The starting design is a 92-residue minibinder that lays several strands and their neighboring loops against a bacterial EthD domain-containing protein. All structures and outcomes here are computed predictions, and none has been tested at the bench.

Target sequence: MSIKTILGYDIVPGVSEEEYEAWLFDVHAPDLLANPHLDKIVFNKVLRPVTQASGGTADVPEGLTFYRIAEMYYADEEAYQRYLAWFDENPLPKDRGPGGRTAFRFYLVTESTTVTR

Starting binder sequence: GSVDINLINPTATVKRIELFSEGSADSYVNVLFVDEDGNQVGIASVDFDDDEEEIVAPVEIKSSTRLEKTTKNFKVIFEDGILRVRRLRKKR

Computed backbone of the complex, before any changes:
């Protein structure tokens, strides 16, 4: 059964969007993909939340606004556990990692079922 | 070090905590606060400087009991609105 983690996050105050994006795509994504147990990452920039039946965005709850949602793909639960263990054994240096840059808002481990035409 | 706290539902009662680090597994840890229904009600992101072994921060949310989680790299305790995160590496 395939596993997908879904992570919502903001940029830490004091870090510009330009600086964050350069780090995210030039440093962080390659570092994550060096982990042999991670199959794929999709970075989703949030355009807008929808909080109204009409499709509007009024009354967004505090704490539910975030800059991006990342999706990270693993072959199965064992691959996900090996992904975690790999970074325990190969931790990223502090100055290359998300500390001081990324403010996580949620983290979900999900089992994916795909339905297509 | 630093602590970034985001509370989605500050009136909830936390039943358990979960941890993740996303790459920097020995210096950076996120503490997920989860209520009895399994809803994530907040998160604290904790980033250690090289010379820090423990970070203590208030988090304005209630817990049902003293909550504790230990991983290879961190021991985390949440009790009475106080989050305590201890780094478990050997110094030197």
């Amino acid at each position: 059964m395939s596993i997908k983690t879904i992570l919502g996050y903001d940029i830490v105050p004091g870090v510009s969007e330009e600086e964050y994006e350069a780090w995210l795509f030039d440093v962080h994504a390659p570092d994550l993909l060096a982990n042999p147990h991670l199959d794929k990452i999709v970075f989703n920039k949030v355009l807008r939340p929808v909080t109204q039946a009409s499709g509007g965005t009024a009354d967004v709850p505090e704490g539910l606004t975030f800059y991006r949602i990342a999706e990270m793909y693993y072959a199965d639960e064992e691959a996900y556990q090996r992904y975690l263990a790999w970074f325990d054994e190969n931790p990223l240096p502090k100055d290359r990692g998300p500390g001081g840059r990324t403010a996580f808002r949620f983290y979900l481990v999900t089992e994916s079922t795909t339905v297509t035409r | 070090g630093s602590v970034d706290i985001n509370l989605i539902n500050p009136t909830a009662t936390v039943k358990r905590i979960e941890l993740f680090s996303e790459g920097s597994a020995d210096s950076y840890v996120n503490v997920l606060f989860v209520d009895e229904d399994g809803n994530q009600v907040g998160i604290a992101s904790v980033d250690f400087d090289d010379d820090e072994e423990e970070i203590v921060a208030p988090v304005e949310i209630k817990s049902s009991t003293r909550l504790e989680k230990t991983t290879k790299n961190f021991k985390v305790i949440f009790e009475d609105g106080i989050l305590r995160v201890r780094r478990l590496r050997k110094k030197r």

Binder F20, Y28, N30 and I43 gather around target F104, while binder E22 and G23 hydrogen-bond to target Y83 and the target L92 backbone, respectively. Salt bridges join binder D4 to target R105 and binder D47 to target K94. Every edit is made in the binder, and each mutant is compared with the parent, the best design so far.

## Mutant 1

Q: What does N30Y do in the third strand?

A: N30Y comes out far behind in the prediction. The tyrosine keeps asparagine's contact with target F104 and adds target Y107, but binder F20 and E22 both lose F104. The larger ring may crowd its neighbors.

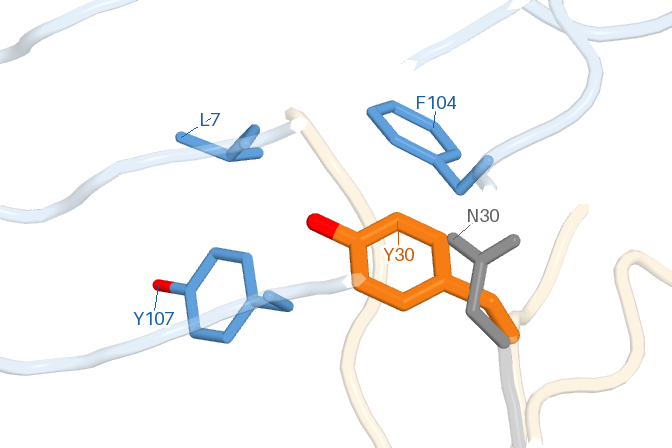
N30Y near target L7, F104 and Y107, with the old side chain gray, the new one orange and target residues blue. Here and below, any dashes link polar atoms that lie close in one sampled model; a bond that most other predictions lack is treated as absent in the text.

## Mutant 2

Q: How does E22L+N30Y+I43A+D47E fare?

A: It is predicted to destabilize the complex greatly. The original residues touch target L7, Y83, K94, G99, F104 and R105. The mutant cannot be placed reliably, so there are no new contacts to compare.

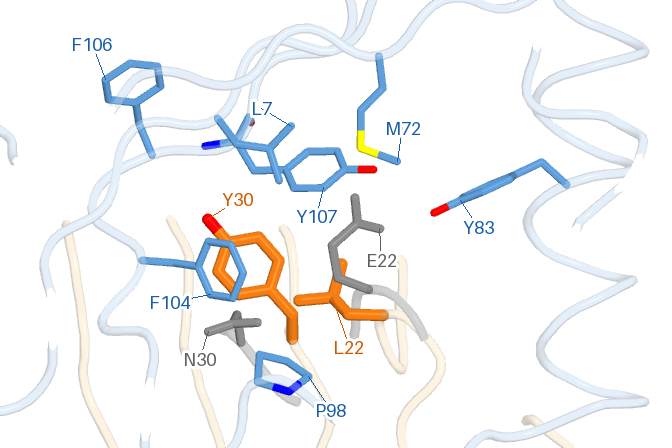
E22L and N30Y, with target L7, Y83, F104 and Y107.

## Mutant 3

Q: What about S45N in the fourth strand?

A: S45N comes out ahead in the prediction and becomes the parent. Serine only grazes target F104, whereas asparagine rests against it and hydrogen-bonds to its backbone. The longer amide probably spans a gap that the hydroxyl cannot.

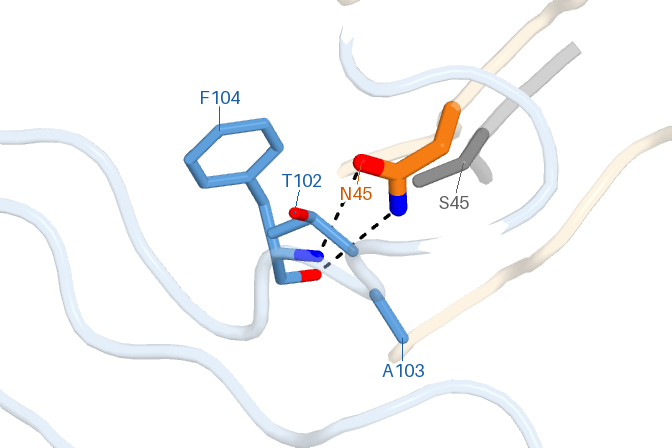
S45N beside target T102, A103 and F104.

## Mutant 4

Q: How does the loop edit T11D compare?

A: T11D finishes level in the prediction, and the parent stays. Neither residue makes lasting contact with the target, so the added charge has no obvious partner.

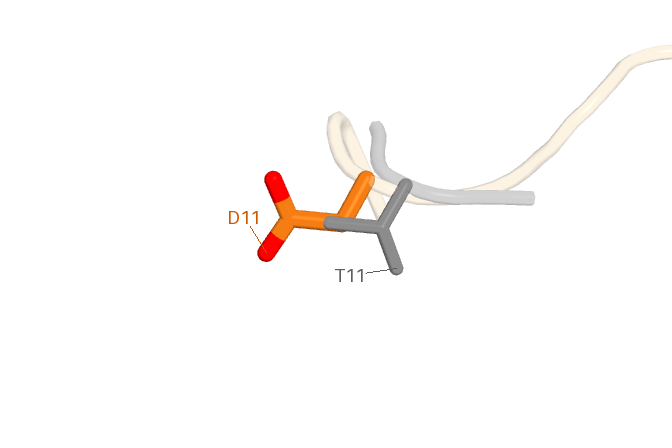
T11D, with no target residue near enough to draw.

## Mutant 5

Q: What follows from D4I+N6S+L32A+E54V?

A: Predicted stability is about unchanged, and the edits are dropped. I4 exchanges the salt bridge to target R105 for nonpolar contact with target V12 and A103. S6 still touches R105 but loses the bond to its backbone, A32 falls short of target Y107, and position 54 lies off the interface. Gains and losses may cancel.

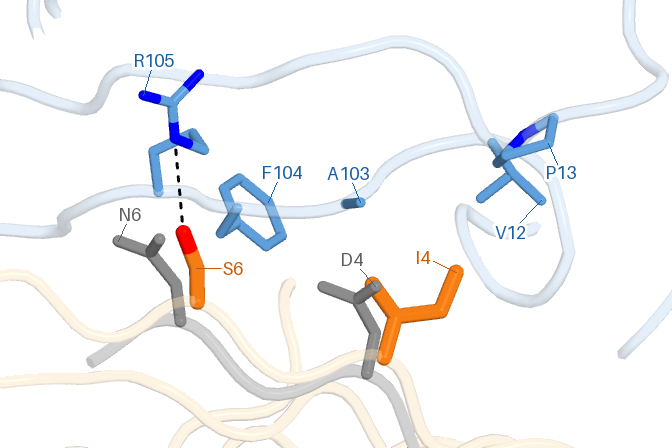
D4I and N6S near target V12, A103 and R105.

## Mutant 6

Q: Where does I8Y+Y28S+N30H+N73S land?

A: It roughly ties in the prediction, leaving the parent in place. S28 gives up the ring's packing against target P98, G99 and F104, and S73 loses a hydrogen bond to target D88. Perhaps in compensation, Y8 bonds to the target R105 backbone and H30 leans on target F104.

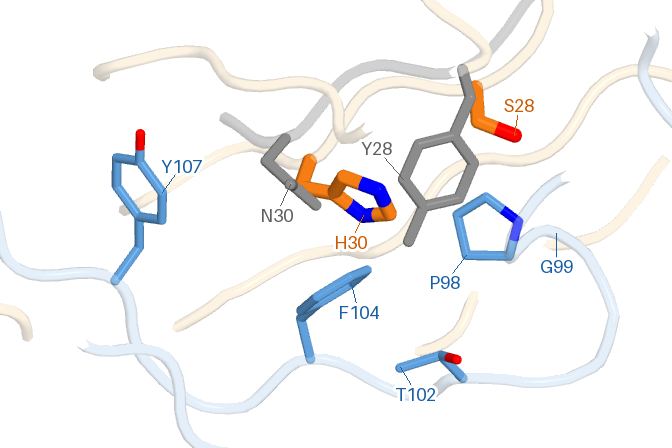
Y28S and N30H near target P98, G99 and F104.

## Mutant 7

Q: What does D4Q do in the first strand?

A: D4Q is predicted to destabilize the complex sharply. Neutral glutamine touches target A103 instead of pairing with target R105, and binder F20 loses target Y80, L84 and V109. The missing salt bridge is an incomplete explanation, since mutant 5 also lacks it.

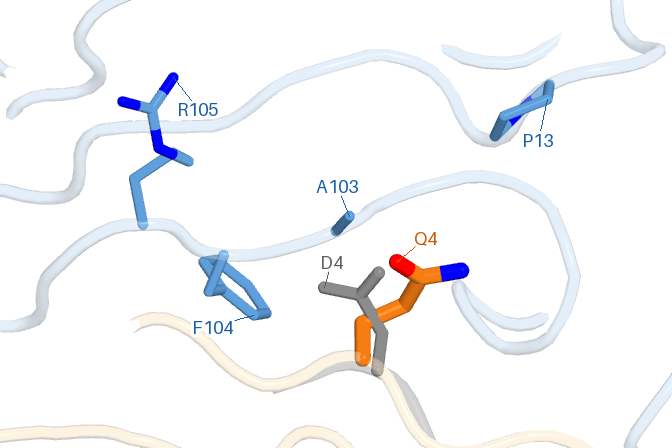
D4Q beside target A103 and R105.

## Mutant 8

Q: How does N73D affect the complex?

A: The prediction puts N73D far behind. Asparagine in this loop hydrogen-bonds to target D88, while aspartate holds no steady contact. Replacing a donor with a negative charge near target D88 and E89 plausibly causes repulsion.

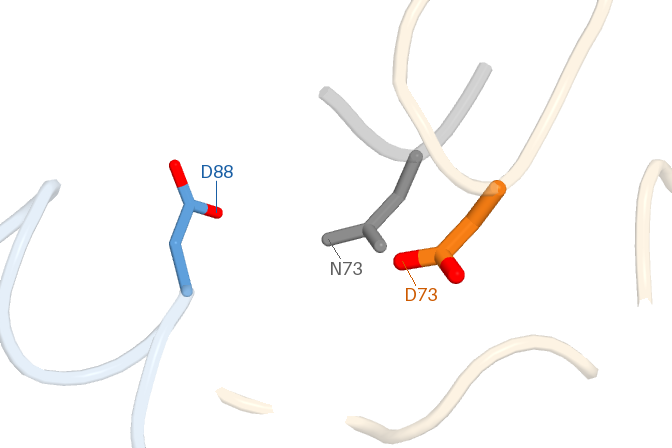
N73D and target D88.

## Mutant 9

Q: What happens with G23W+S27W+N45M+F48E?

A: A large destabilization is predicted. W23 reaches a mostly hydrophobic patch including target L7, L32, F87 and F104, and W27 lies against target K94. However, M45 loses the bond to the target F104 backbone, and E48 loses a backbone bond to K94. The added bulk may cost more than it gains, though no edit is isolated.

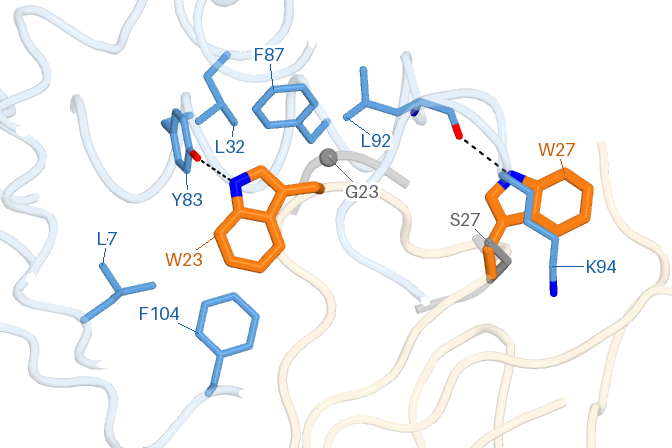
G23W and S27W among target L7, L32, F87, K94 and F104.

## Mutant 10

Q: How does D4M+I8L+S24T+Y28F compare?

A: This set comes out behind in the prediction. M4 trades the salt bridge for contact with target V12, P13 and A103, and T24 loses serine's bonds to the backbone of target L92 and P93. F28 preserves the ring's packing, and L8 stays peripheral. The lost polar contacts may contribute.

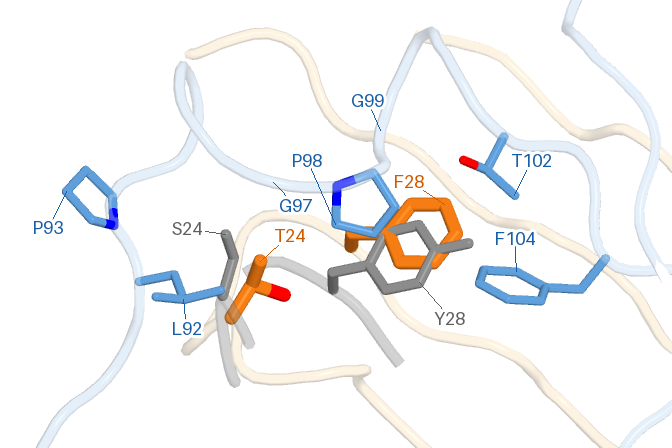
Y28F and S24T near target L92, P93, P98 and F104.

## Mutant 11

Q: What is the effect of F48D?

A: F48D is predicted to destabilize the complex. Both loop residues bond to target K94 through their own backbone, so the local contact does not explain the result. Elsewhere, binder F20 loses some packing.

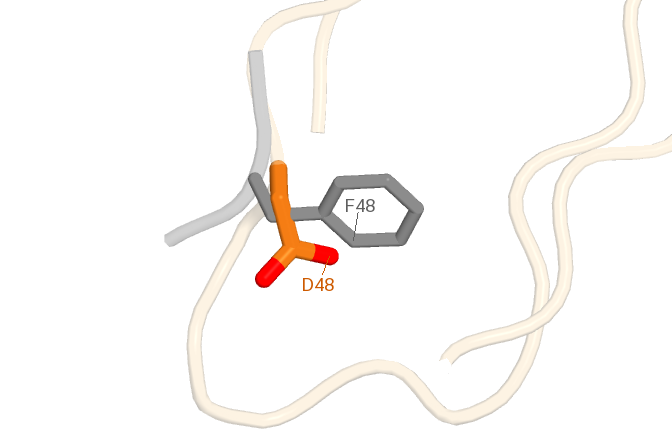
F48D, with no target residue close enough to show.

## Mutant 12

Q: What does D4R do in the first strand?

A: D4R is predicted to stabilize the complex and joins S45N in the parent. Arginine gives up the salt bridge to target R105 and lies against target P13, while binder F20 regains target F104 and binder E22 regains target L7. The benefit may lie in this wider adjustment, since M4 in mutant 10 also reaches P13.

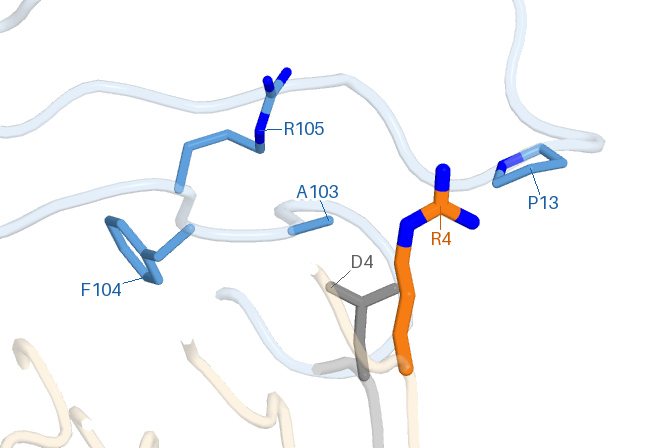
D4R beside target P13, A103 and R105.

## Mutant 13

Q: Where does R4S+S64T+K75S+I77V land?

A: It falls far behind in the prediction. S4 loses target P13 and only brushes target A103, and the other positions have no stable target contact before or after. Shortening R4 is a plausible cause, but the other edits could affect the binder's own fold.

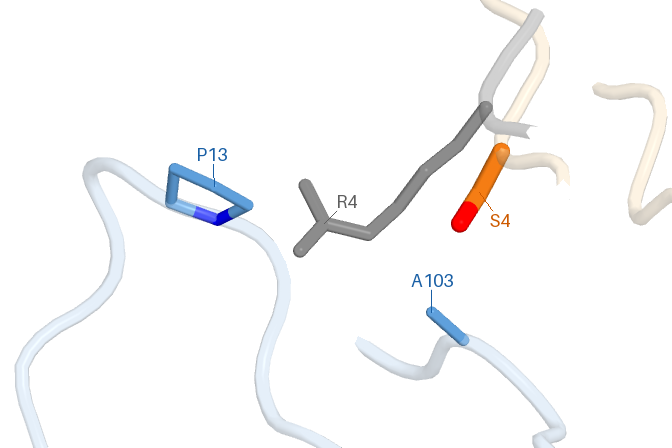
R4S near target P13 and A103.

## Mutant 14

Q: How does the loop edit E22M fare?

A: E22M draws level in the prediction and is not kept. Methionine retains contact with target L7, M72 and F104 and adds target L32 and Y107, but forfeits the hydrogen bond to target Y83. Extra hydrophobic packing seems to offset that loss.

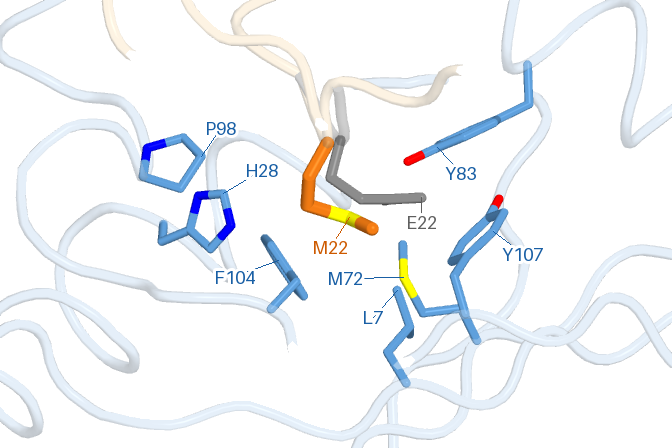
E22M among target L7, M72, Y83, F104 and Y107.

## Mutant 15

Q: What about T65K?

A: T65K leaves predicted stability much the same, so the parent stands. Neither loop residue engages the target steadily, and binder N6 lets go of target R105 at no evident cost.

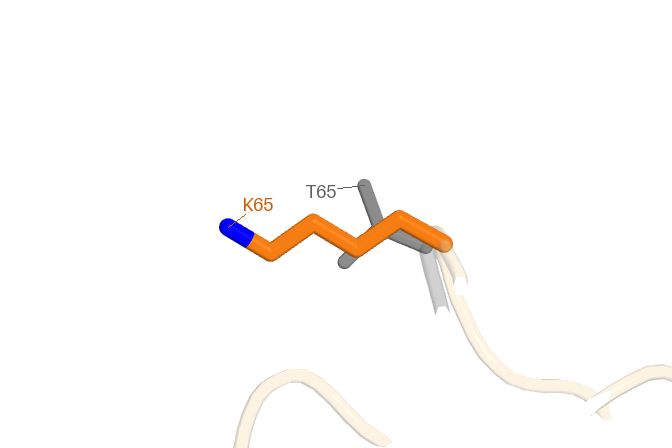
T65K, with no target residue within drawing range.

## Mutant 16

Q: What follows from N6S+I61L+N73Y+I82K?

A: The set comes out ahead in the prediction, and all four edits enter the parent. Where N73 now only skims target D88, Y73 bonds to its backbone and packs against both D88 and target P91. S6 largely releases target R105, and positions 61 and 82 lie off the interface. Tyrosine supplies the visible new contacts, but this mutant does not isolate its effect.

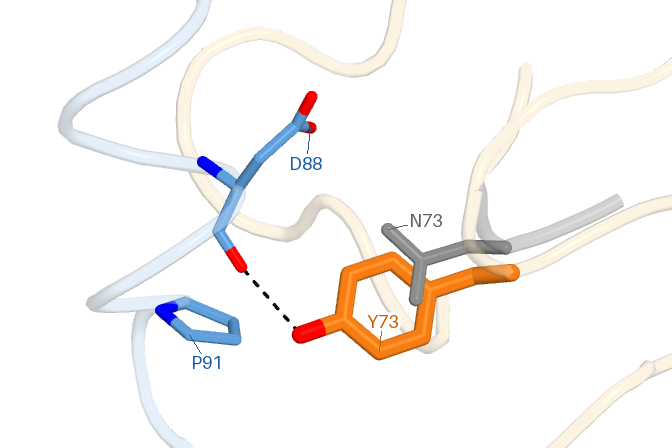
N73Y beside target D88 and P91.

## Mutant 17

Q: How does Y73M compare?

A: In the prediction, Y73M ends up behind. Methionine keeps target P91 but loses both the packing and the backbone bond at target D88. This suggests that a ring carrying a hydrogen-bond donor suits the site better than a flexible nonpolar chain.

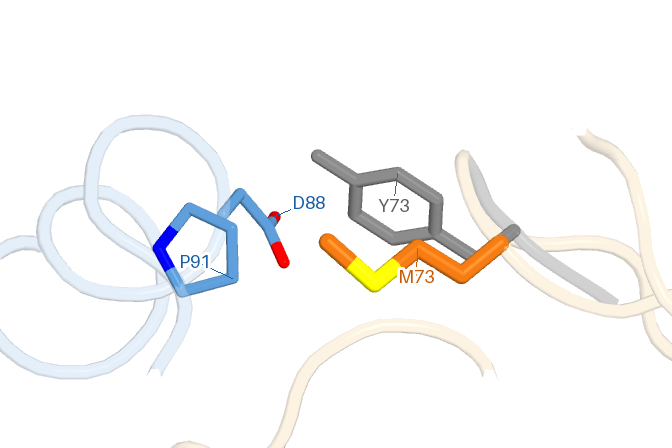
Y73M beside target D88 and P91.

## Mutant 18

Q: What does Y28M do in the third strand?

A: Y28M makes little predicted difference, and tyrosine stays. Methionine still covers target P98 and F104, though it loses target G99 and the bond to the target T102 backbone. Nonpolar coverage may be enough here.

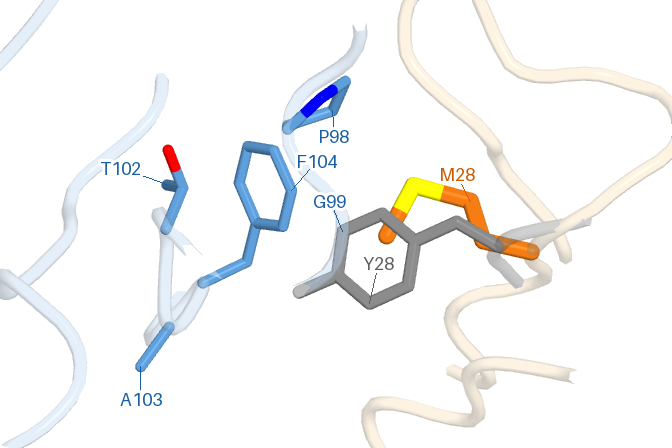
Y28M near target P98, G99, T102 and F104.

## Mutant 19

Q: What is the effect of S24L?

A: S24L is predicted to destabilize the complex severely. Serine touches target P98, and leucine adds target L92, K94 and G97. These contacts do not explain the drop, though a bulky side chain could strain the fit between the two loops.

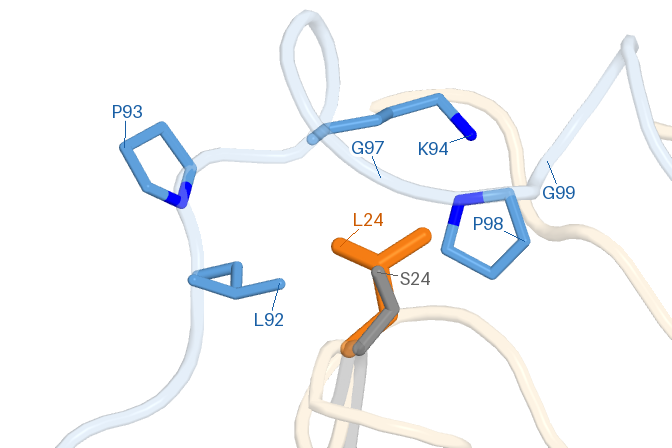
S24L among target L92, K94, G97 and P98.

## The resulting design

The best design carries D4R+N6S+S45N+I61L+N73Y+I82K. It comes out far ahead of the start in the prediction, with a confidently modelled interface.

Final binder sequence: GSVRISLINPTATVKRIELFSEGSADSYVNVLFVDEDGNQVGIANVDFDDDEEEIVAPVELKSSTRLEKTTKYFKVIFEDGKLRVRRLRKKR

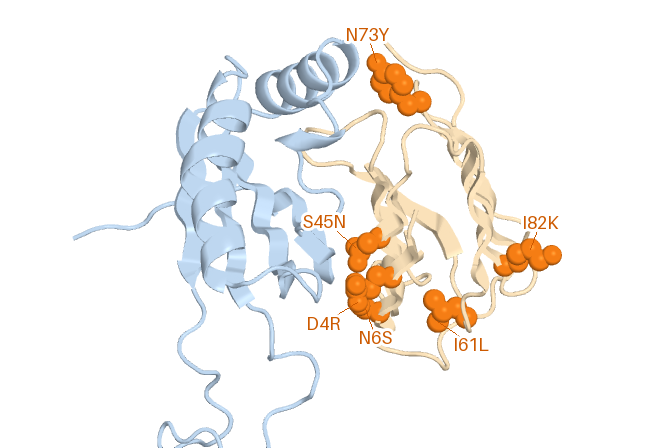
The final complex, with the target pale blue, the binder pale orange and side chains that differ from the start as orange spheres.

The predictions favor a binder that covers target F104 and its neighbors with aromatic or aliphatic side chains, here binder F20, Y28, L32 and I43. Methionine serves about equally well at binder position 28, and also in place of binder E22. Around this center they favor hydrogen bonds to the target backbone: from an amide at binder position 45 to F104, from tyrosine at 73 to D88, and from the binder G23 backbone to L92. Arginine is the preferred residue among those tried at binder position 4, and binder D47 and K72 supply opposite charges for target K94 and E89.

In the binder, the predictions disfavor aspartate at 48 or 73, glutamine at 4, tyrosine at 30 and leucine at 24. The last two touch more target residues than the ones they replace, so added contact alone is a poor guide to predicted stability.